# Reading a Nanobody Interface on a DUF2218 Domain-Containing Protein

The target is a DUF2218 domain-containing protein from Alphaproteobacteria.

Target sequence: MPASVARVAMEQPRRYLGQLCRHFAHRLPVTLAETSGSIAFPAGTCALAAEGDVLALRIEAADPAALPGLEDVVARHLLRFAFRDPPEVSWAREAG

Starting nanobody, numbered sequentially along the chain: QVQLVESGGGLVQAGGSLRLSCAASGYTISNIAVGWFRQAPGKEREGVAAMSGISGSPLYADSVKGRFTISRDKGKNTVYLQMDSLKPEDTATYYCAARDPDDVRNPYSHWGQGTQVTVSS

In silico complex, binder last:
């Protein structure tokens, strides 16, 4: 499964994980636990995990060309929520 | 009104090159995800190349790596696909696609009409 991963160094990764999940839950299927979550987009999925001072993101899509678009959906929202101290978001693509 | 218009397709011999252009109007595509897709008769549409809006990182299908290059020109609000070392199996209708920032569901919401690329042996 084609995938794109980002490990985002930031303060309070659990807070932003929750904020992202609750935001998308208005429109999309979402699961949310204390340190993990998932968002089901029509074109793929995003798994989220809070690991110390890192928000770990993993996007999977059957069509690899969907990955850049999904990356932008997730990153844009994270950067908007973290507007006072925006983190760097760098994606690394993995072949399925 | 958002519009994407492809151009630059045509007939070319195997081993040749073409440069596709996708001109956008109605909004700015400089910082959003864009991509090129293709569909040959009787086949499903497949992603060829895509570029993230935030990182600018390109992604290519394995079948075109090393031969195709996606790029954009911010001043012209245009996306390009440089296609080198073309093969008959690259024959398809090529579509430009762009993300809509207001669409939280789909990676790409705006699509062009397509431009035909035919590669003869």
């Amino acid at each position: 499964m084609p995938a794109s991963v980002a490990r985002v160094a930031m303060e309070q990764p659990r807070r932003y994980l929750g904020q992202l999940c609750r935001h998308f839950a208005h429109r999309l299927p979402v699961t949310l636990a204390e340190t993990s979550g998932s968002i089901a987009f029509p074109a793929g999925t995003c798994a989220l995990a809070a690991e110390g001072d890192v928000l770990a993101l993993r996007i999977e899509a059957a069509d690899p060309a969907a990955l850049p678009g999904l990356e932008d959906v997730v990153a844009r929202h994270l950067l908007r929520f973290a507007f006072r101290d925006p983190p760097e978001v760098s994606w690394a693509r993995e072949a399925g | 009104q958002v519009q994407l218009v492809e151009s630059g397709g045509g007939l070319v011999q195997a081993g040749g090159s073409l440069r596709l252009s996708c001109a956008a109007s109605g909004y700015t595509i400089s910082n959003i995800a864009v991509g090129w897709f293709r569909q040959a008769p009787g086949k499903e549409r497949e992603g060829v190349a895509a570029m993230s809006g935030i990182s600018g990182s390109p992604l290519y299908a394995d079948s075109v790596k090393g031969r195709f290059t996606i790029s954009r020109d911010k001043g012209k609000n245009t996306v390009y696909l440089q296609m080198d070392s073309l093969k008959p199996e690259d024959t398809a209708t090529y579509y430009c696609a762009a993300r809509d920032p207001d669409d939280v569901r789909n990676p790409y919401s705006h699509w062009g009409q397509g431009t035909q690329v035919t590669v003869s042996s």

Every structure, contact and binding effect described here is a computational inference, not an experimental observation.

## 1. M51F/P101Y

What happens when two aromatic side chains enter the starting nanobody at once, phenylalanine for Met51 in CDR2 and tyrosine for Pro101 in CDR3?

The pair is disfavored by the calculation, so the starting design remains the parent. Neither the parent nor the variant has a reliably predicted placement on the target, so no contacts can be compared at either position. The result is a plain loss without a structural explanation, and it cannot be assigned to one substitution.

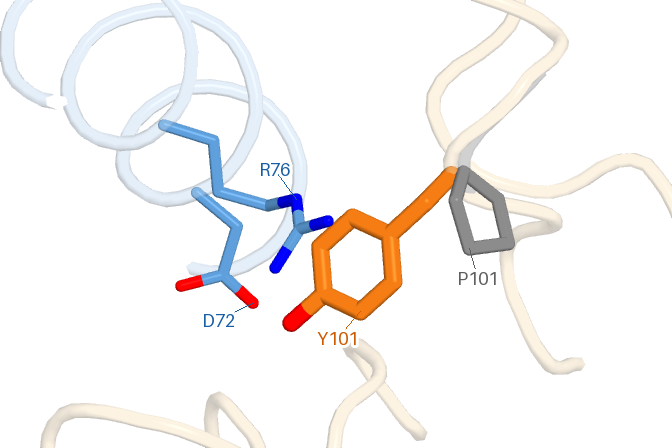
Close-up of P101Y, with the old side chain gray, the new one orange and the target's Asp72 and Arg76 blue. The close-ups each come from a single predicted structure, whose polar contacts are dashed; the text goes by what most predictions agree on, which may be fewer bonds.

## 2. N106Y

Position 106 lies in CDR3, where the parent has a small, polar asparagine. What does a tyrosine do there?

N106Y is strongly favored by the calculation and becomes the new parent. Asn106 had no dependable modelled position, whereas Tyr106 is placed against the target's Pro42. A likely reason is that a broad aromatic ring offers a proline more nonpolar surface than a short amide side chain can.

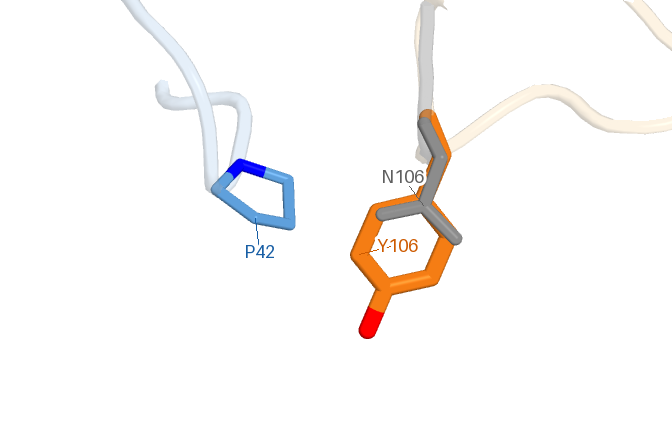
Close-up of N106Y beside the target's Pro42.

## 3. I32V/I54L

Two isoleucines are exchanged for other aliphatic residues: Ile32 in CDR1 becomes valine, and Ile54 in CDR2 becomes leucine. Do such conservative substitutions matter?

Together they are predicted to stabilize the complex, a clear gain, and both are carried forward. Residue 32 makes only slight contact with the target's Asp72 before and after. Residue 54 changes more: Ile54 lies against Asp72, while Leu54 reaches both Asp72 and Arg76. The binder's Ala33 loses its own packing against Asp72. The broader contact of Leu54 may account for the gain, but the two substitutions were not separated.

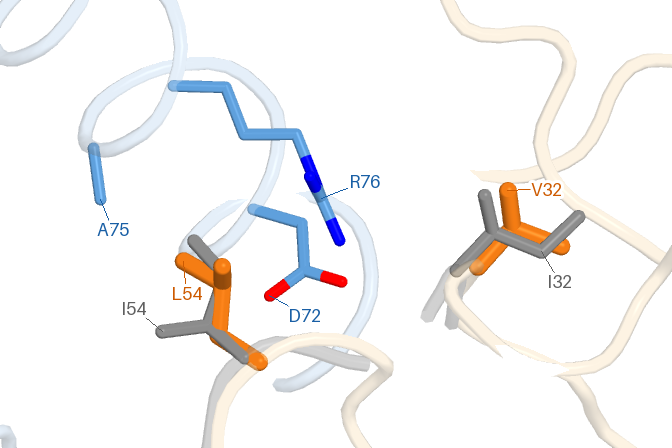
Close-up of I54L and I32V with the target's Asp72, Ala75 and Arg76.

## 4. S52D/L54V

Within CDR2, Ser52 becomes a negatively charged aspartate and Leu54 is shortened to valine. How does the target respond?

This variant is strongly disfavored by the calculation, and the parent stays as it was. Ser52 had a hydrogen bond to the target's Asp72; Asp52 instead sits near Glu71, which carries the same negative charge. Val54 keeps no stable contact, where Leu54 had covered Asp72 and Arg76. Backbone hydrogen bonds from the binder's Ala33 and Gly53 to Asp72, and from Pro58 to the target's Arg93, also disappear. There are gains: Arg99 forms a salt bridge with Asp72 and rests on Gly69, and Ala33 meets Pro68. They do not offset the predicted loss. Charge repulsion at position 52 is a plausible contributor, though L54V may share the blame.

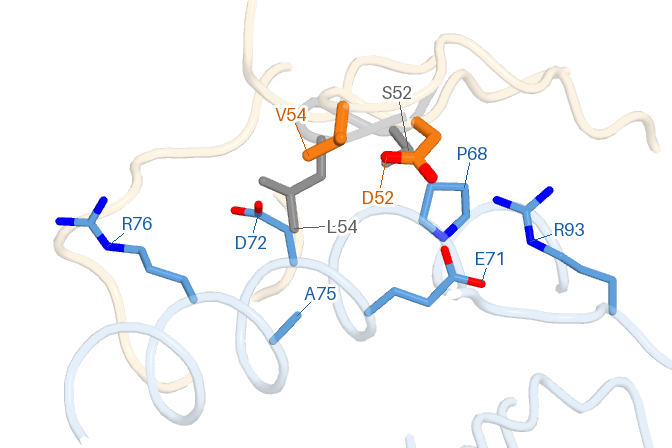
Close-up of S52D and L54V with the target's Pro68, Glu71, Asp72, Ala75, Arg76 and Arg93.

## 5. R105G

Arg105 is a long, charged residue in CDR3. Can glycine, which has no side chain, take its place?

The calculation strongly disfavors R105G, and the parent is retained. In the parent, Arg105 lies along the target's Arg27 and Leu28. The variant has no trustworthy placement at this position, so its new contacts cannot be read. The loss probably reflects the missing side chain, since glycine cannot supply the surface that covered those two residues.

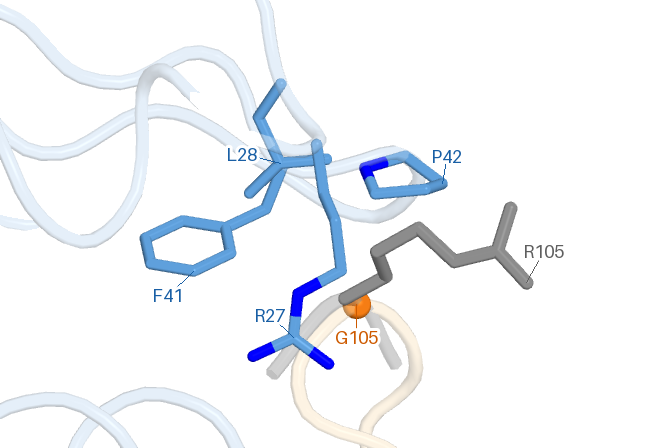
Close-up of R105G with the target's Arg27, Leu28, Phe41 and Pro42.

## 6. S52N

Position 52 in CDR2 is changed again, this time alone and without adding charge: serine becomes asparagine. What does the larger polar side chain do?

S52N is favored by the calculation, a clear improvement, and it joins the parent. Ser52's hydrogen bond to the target's Asp72 is replaced by one from Asn52 to Glu71, and Asn52 also rests against Pro68. Nearby, the binder's Ala33 regains contact with Asp72 while Leu54 gives its contact there up. Asparagine is larger than serine yet still polar and uncharged, which may let it serve the proline and the acidic residue together.

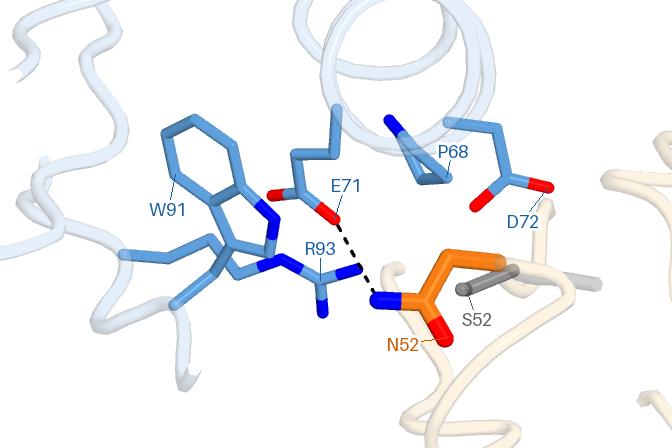
Close-up of S52N with the target's Pro68, Glu71, Asp72, Trp91 and Arg93.

## 7. V104P

In CDR3, Val104 is replaced by proline, another nonpolar residue but a conformationally rigid one. Is nonpolar character enough?

V104P is predicted to destabilize the complex, a plain loss, and valine is kept. Val104 sits snugly against the target's Phe24 and Arg27. Pro104 comes near more residues, adding Phe41, Val73 and His77, but touches all of them only lightly. The binder's Arg99 also ends up close to the target's Arg76, which has the same charge. Weaker packing by proline is a reasonable explanation.

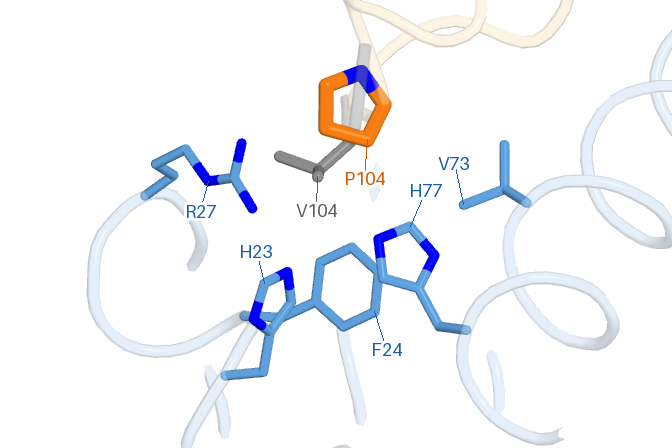
Close-up of V104P with the target's His23, Phe24, Arg27, Val73 and His77.

## 8. L54A/Y108V

Two side chains are cut back together: Leu54 in CDR2 to alanine, and Tyr108 in CDR3 to valine. Can the interface spare them?

The variant is strongly disfavored by the calculation, so the parent does not change. Leu54 had rested on the target's Arg76. Tyr108 had made side-chain hydrogen bonds to the backbone of Ala65 and Gly69 while also lying against Gly69. Neither replacement has a dependable modelled position. Valine cannot make a side-chain hydrogen bond, which may explain part of the loss, but the shares of the two substitutions remain unknown.

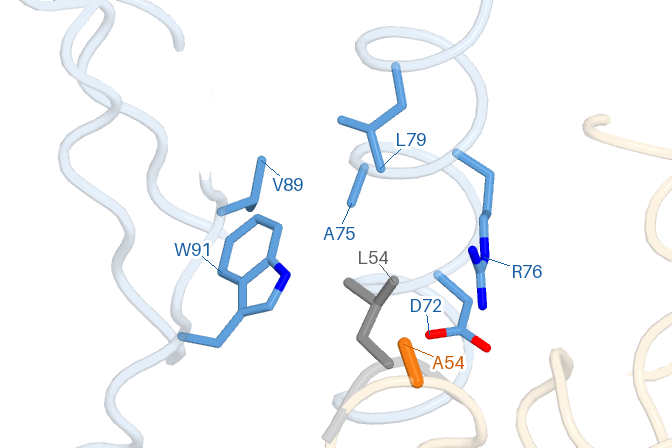
Close-up of L54A, with the variant laid onto the earlier design's pose, beside the target's Asp72, Ala75, Arg76, Leu79, Val89 and Trp91.

## 9. L59N/R99L

This variant exchanges character in both directions: Leu59 in CDR2 becomes polar asparagine, and Arg99 in CDR3 becomes nonpolar leucine. What is the combined effect?

The pair is favored by the calculation, again a clear gain, and the variant becomes the parent. Leu59 had covered the target's Pro64, Leu67, Pro68 and Arg93. Asn59 keeps the contacts with Pro68 and Arg93, and its side chain adds a hydrogen bond to the backbone of Pro64. Leu99 meets the same Asp72 and Val73 that Arg99 did. Elsewhere in CDR3, Pro101 now reaches Arg76 and Asp102 forms a salt bridge with Arg80, while Arg105 loses its packing on Leu28. The new polar and charged contacts may explain the gain, but neither substitution can claim it alone.

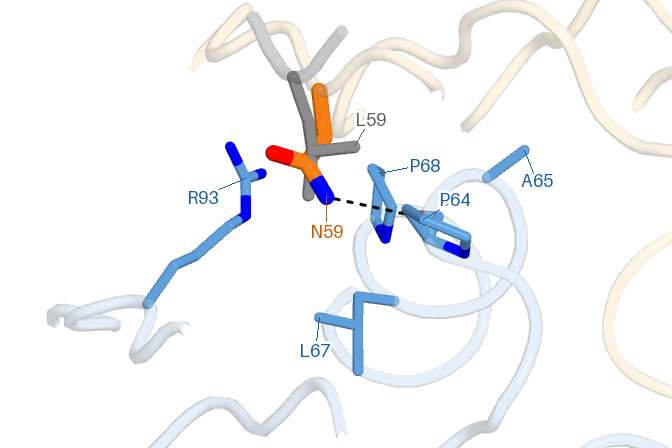
Close-up of L59N with the target's Pro64, Ala65, Leu67, Pro68 and Arg93.

## 10. N52R

The target's Glu71 is acidic, and Asn52 in CDR2 already hydrogen-bonds to it. Would a positively charged arginine be a better partner?

N52R is strongly disfavored by the calculation, and asparagine stays in the parent. The expected salt bridge with Glu71 does form in the model, and Arg52 still lies against Pro68. Yet the binder's Ser57 loses both its backbone and side-chain hydrogen bonds to the target's Arg93, and Pro58 loses its backbone hydrogen bond to the same residue. The larger arginine may gain its salt bridge at the expense of these neighboring contacts.

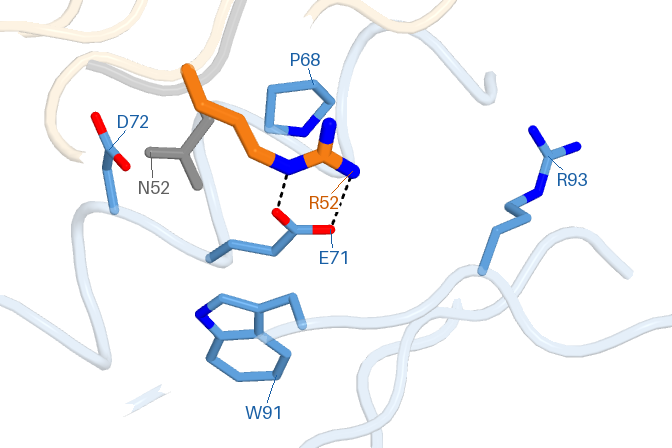
Close-up of N52R with the target's Pro68, Glu71, Asp72, Trp91 and Arg93.

## 11. N52W

Asn52 also rests against the target's Pro68. Would a large aromatic tryptophan exploit that proline better?

The substitution is predicted to destabilize the complex by a large margin, so the parent stands. Trp52 has no reliable modelled placement, and the contacts of Asn52 with Pro68 and Glu71 have no visible replacement. Tryptophan may simply be too bulky for this position, although the missing pose leaves that open.

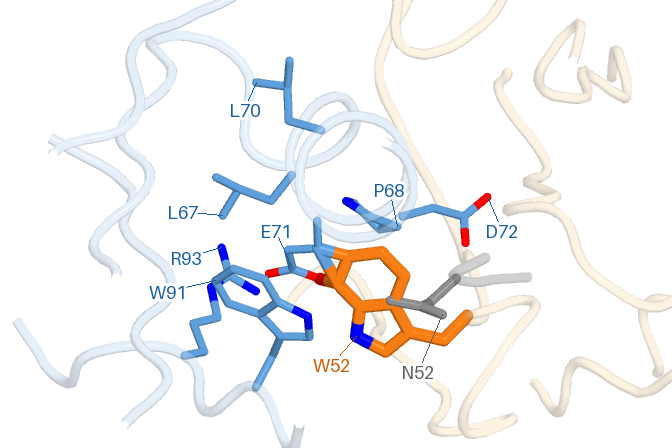
Close-up of N52W with the target's Leu67, Pro68, Leu70, Glu71, Asp72, Trp91 and Arg93.

## 12. N59Q/Y108R

Asn59 in CDR2 is lengthened to glutamine, while Tyr108 in CDR3 becomes a charged arginine. Does the interface tolerate both?

The calculation strongly disfavors the variant, and the parent remains. Gln59 still lies against the target's Pro64, Pro68 and Arg93, but the side-chain hydrogen bond to the backbone of Pro64 is gone. Arg108 keeps no stable contact, so Tyr108's bonds to the backbone of Ala65 and Gly69 vanish too. The binder's Phe37, Leu54 and Ser57 also lose contacts with Ala65, Arg76 and Arg93, respectively. Lost hydrogen bonds probably contribute, but this pair alone does not show which substitution matters more.

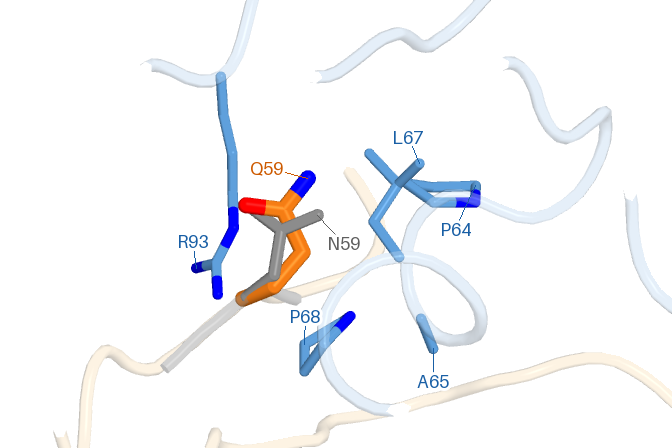
Close-up of N59Q with the target's Pro64, Ala65, Leu67, Pro68 and Arg93.

## 13. S57V/L99N

Here polarity is swapped between two loops: Ser57 in CDR2 becomes nonpolar valine, and Leu99 in CDR3 becomes polar asparagine. What follows?

The variant is strongly disfavored by the calculation, and neither substitution is kept. Val57 retains the backbone hydrogen bond to the target's Arg93 but has no side-chain group to replace serine's second one. Asn99 trades the packing of Leu99 on Asp72 and Val73 for a hydrogen bond to the backbone of Gly69. The binder's Asn52 loses Pro68, and Leu54 and Pro101 both lose Arg76. Val104 gains contact with His77, but Arg105 now crowds the like-charged Arg27. The lost serine bond may matter, though the effects of the pair cannot be divided.

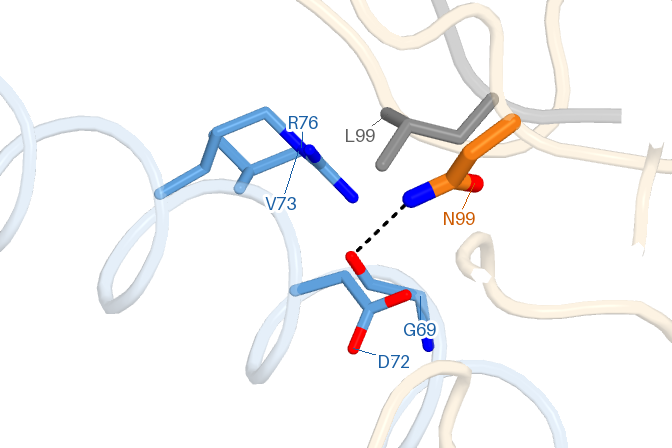
Close-up of L99N with the target's Gly69, Asp72, Val73 and Arg76.

## 14. Y108R

What does arginine do at position 108 in CDR3 when nothing else is altered?

Y108R alone is strongly disfavored by the calculation, and Tyr108 is retained. This substitution is therefore enough to cause a large predicted loss without N59Q. Tyr108 contacts Gly69 and hydrogen-bonds through its side chain to the backbone of Ala65 and Gly69; Arg108 has no confidently modelled position. The likely problem is the loss of an aromatic side chain that combines packing with hydrogen bonding.

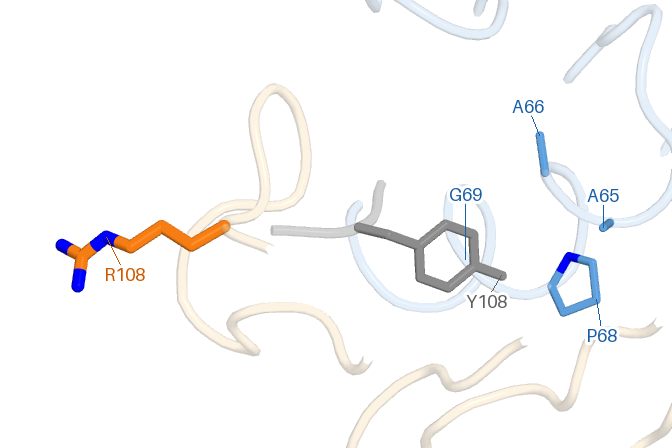
Close-up of Y108R, with the variant laid onto the earlier design's pose, beside the target's Ala65, Ala66, Pro68 and Gly69.

## 15. S57Y/V104L

Both positions now receive larger side chains: Ser57 in CDR2 becomes tyrosine, and Val104 in CDR3 becomes leucine. Is more surface helpful?

The pair is predicted to destabilize the complex, a plain loss, and the parent is unchanged. Tyr57 keeps the backbone hydrogen bond to the target's Arg93 but not the side-chain one. Leu104 lies against Arg27 just as Val104 did. Meanwhile, the binder's Asn52 gains a hydrogen bond to Asp72 but leaves Pro68. The missing side-chain bond at position 57 is a possible cause, but V104L has not been ruled out.

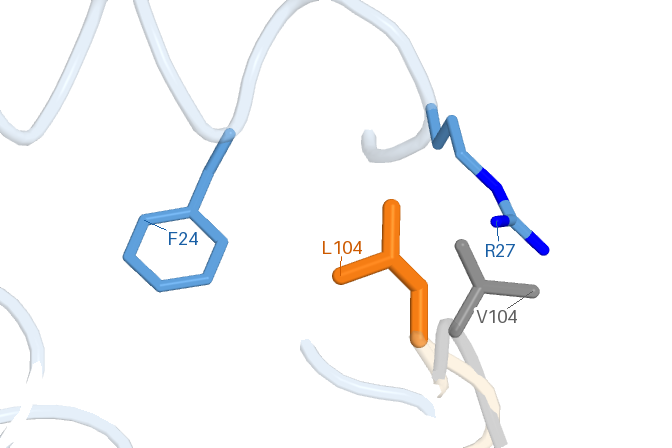
Close-up of V104L with the target's Phe24 and Arg27.

## 16. V32G

Val32 in CDR1 only grazes the target. Can its side chain be removed altogether by changing it to glycine?

V32G is disfavored by the calculation, a plain loss, so valine remains. Both residues make the same slight contact with the target's Asp72 and Arg76. The one listed difference is distant: the binder's Pro107, in CDR3, no longer rests on Ala66. These contacts do not fully explain the result.

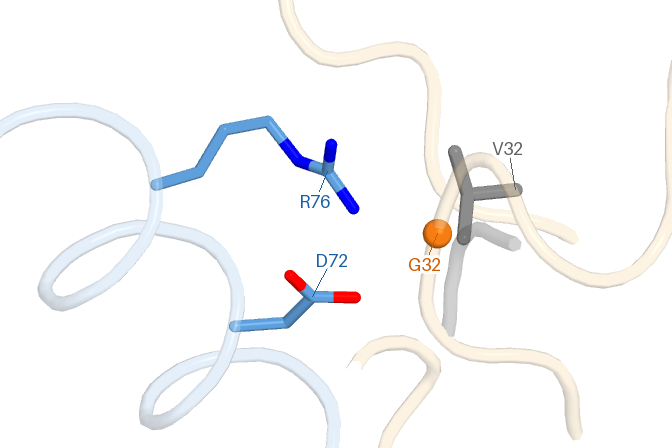
Close-up of V32G with the target's Asp72 and Arg76.

## 17. N52I/Y106R

Asn52 in CDR2 becomes nonpolar isoleucine, and Tyr106 in CDR3 becomes charged arginine. How does this double reversal of character fare?

It is strongly disfavored by the calculation, and the parent is kept. Asn52 had paired a hydrogen bond to the target's Glu71 with contact on Pro68. Tyr106 had lain among Phe24, Leu28, Phe41 and Val73. Neither new residue is placed with confidence. A charged side chain is poorly suited to that largely nonpolar patch, which may contribute, but the two effects are not separated.

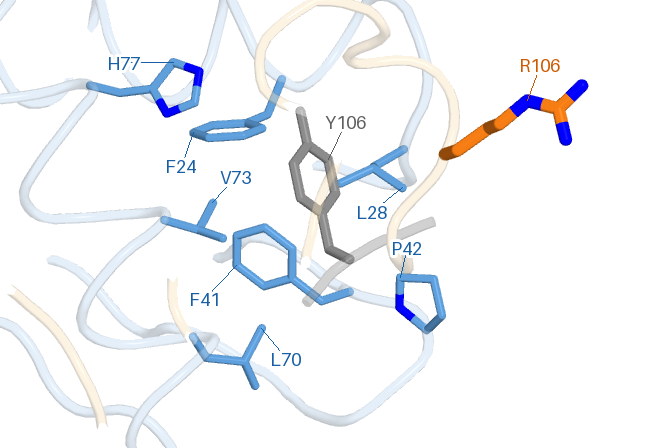
Close-up of Y106R, with the variant laid onto the earlier design's pose, beside the target's Phe24, Leu28, Phe41, Pro42, Leu70, Val73 and His77.

## The resulting design

The best design overall is the L59N/R99L variant. Relative to the start, it carries I32V/S52N/I54L/L59N/R99L/N106Y. It is strongly favored over the starting nanobody, and its interface is predicted with confidence.

Final nanobody sequence: QVQLVESGGGLVQAGGSLRLSCAASGYTISNVAVGWFRQAPGKEREGVAAMNGLSGSPNYADSVKGRFTISRDKGKNTVYLQMDSLKPEDTATYYCAALDPDDVRYPYSHWGQGTQVTVSS

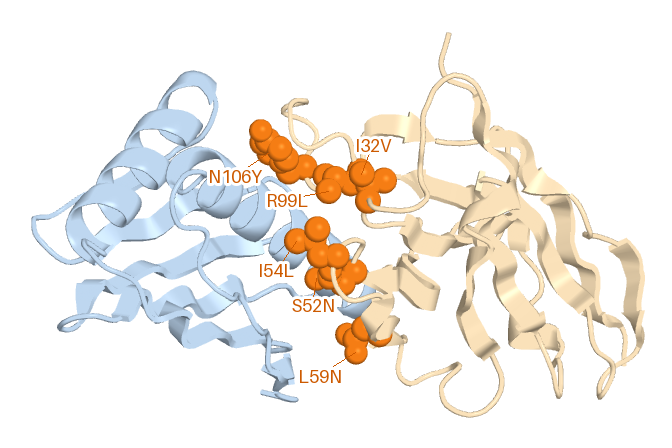
The whole final complex, with the target pale blue, the binder pale orange and the side chains that differ from the start shown as orange spheres.

## What this target wants from a binder

The predictions favor an aromatic CDR3 anchor at position 106, where tyrosine meets the target's Phe24, Leu28, Phe41 and Val73. They also favor tyrosine at 108, which joins contact on Gly69 to hydrogen bonds with the target's backbone. Arginine at 108 is harmful even by itself; valine there, and arginine at 106, were tried only in company.

In CDR2, position 52 favors a medium-sized, uncharged polar residue. Asparagine improves on serine, while arginine and tryptophan each fail alone. Aspartate and isoleucine also fare badly, but only alongside other substitutions. A salt bridge with Glu71 is therefore no guarantee of a better prediction.

Other preferences are more tentative. Leucine at 54, asparagine at 59 and leucine at 99 all entered in pairs. Serine at 57 is the only residue tried there that keeps a side-chain hydrogen bond to Arg93, but both replacements were tested with a partner. Valine suits 104 better than proline does, and valine at 32 is preferred to glycine for reasons the contacts leave unclear. Removing Arg105 was costly in an earlier parent, although its packing on Leu28 is absent from the final interface.

Overall, the predictions favor nonpolar and aromatic CDR3 contacts, compact polar CDR2 residues near Glu71 and Arg93, and an acidic partner for Arg80, as Asp102 provides. They advise against placing negative charge near Glu71, trimming side chains that cover the target, or accepting one new contact at the expense of several neighbors.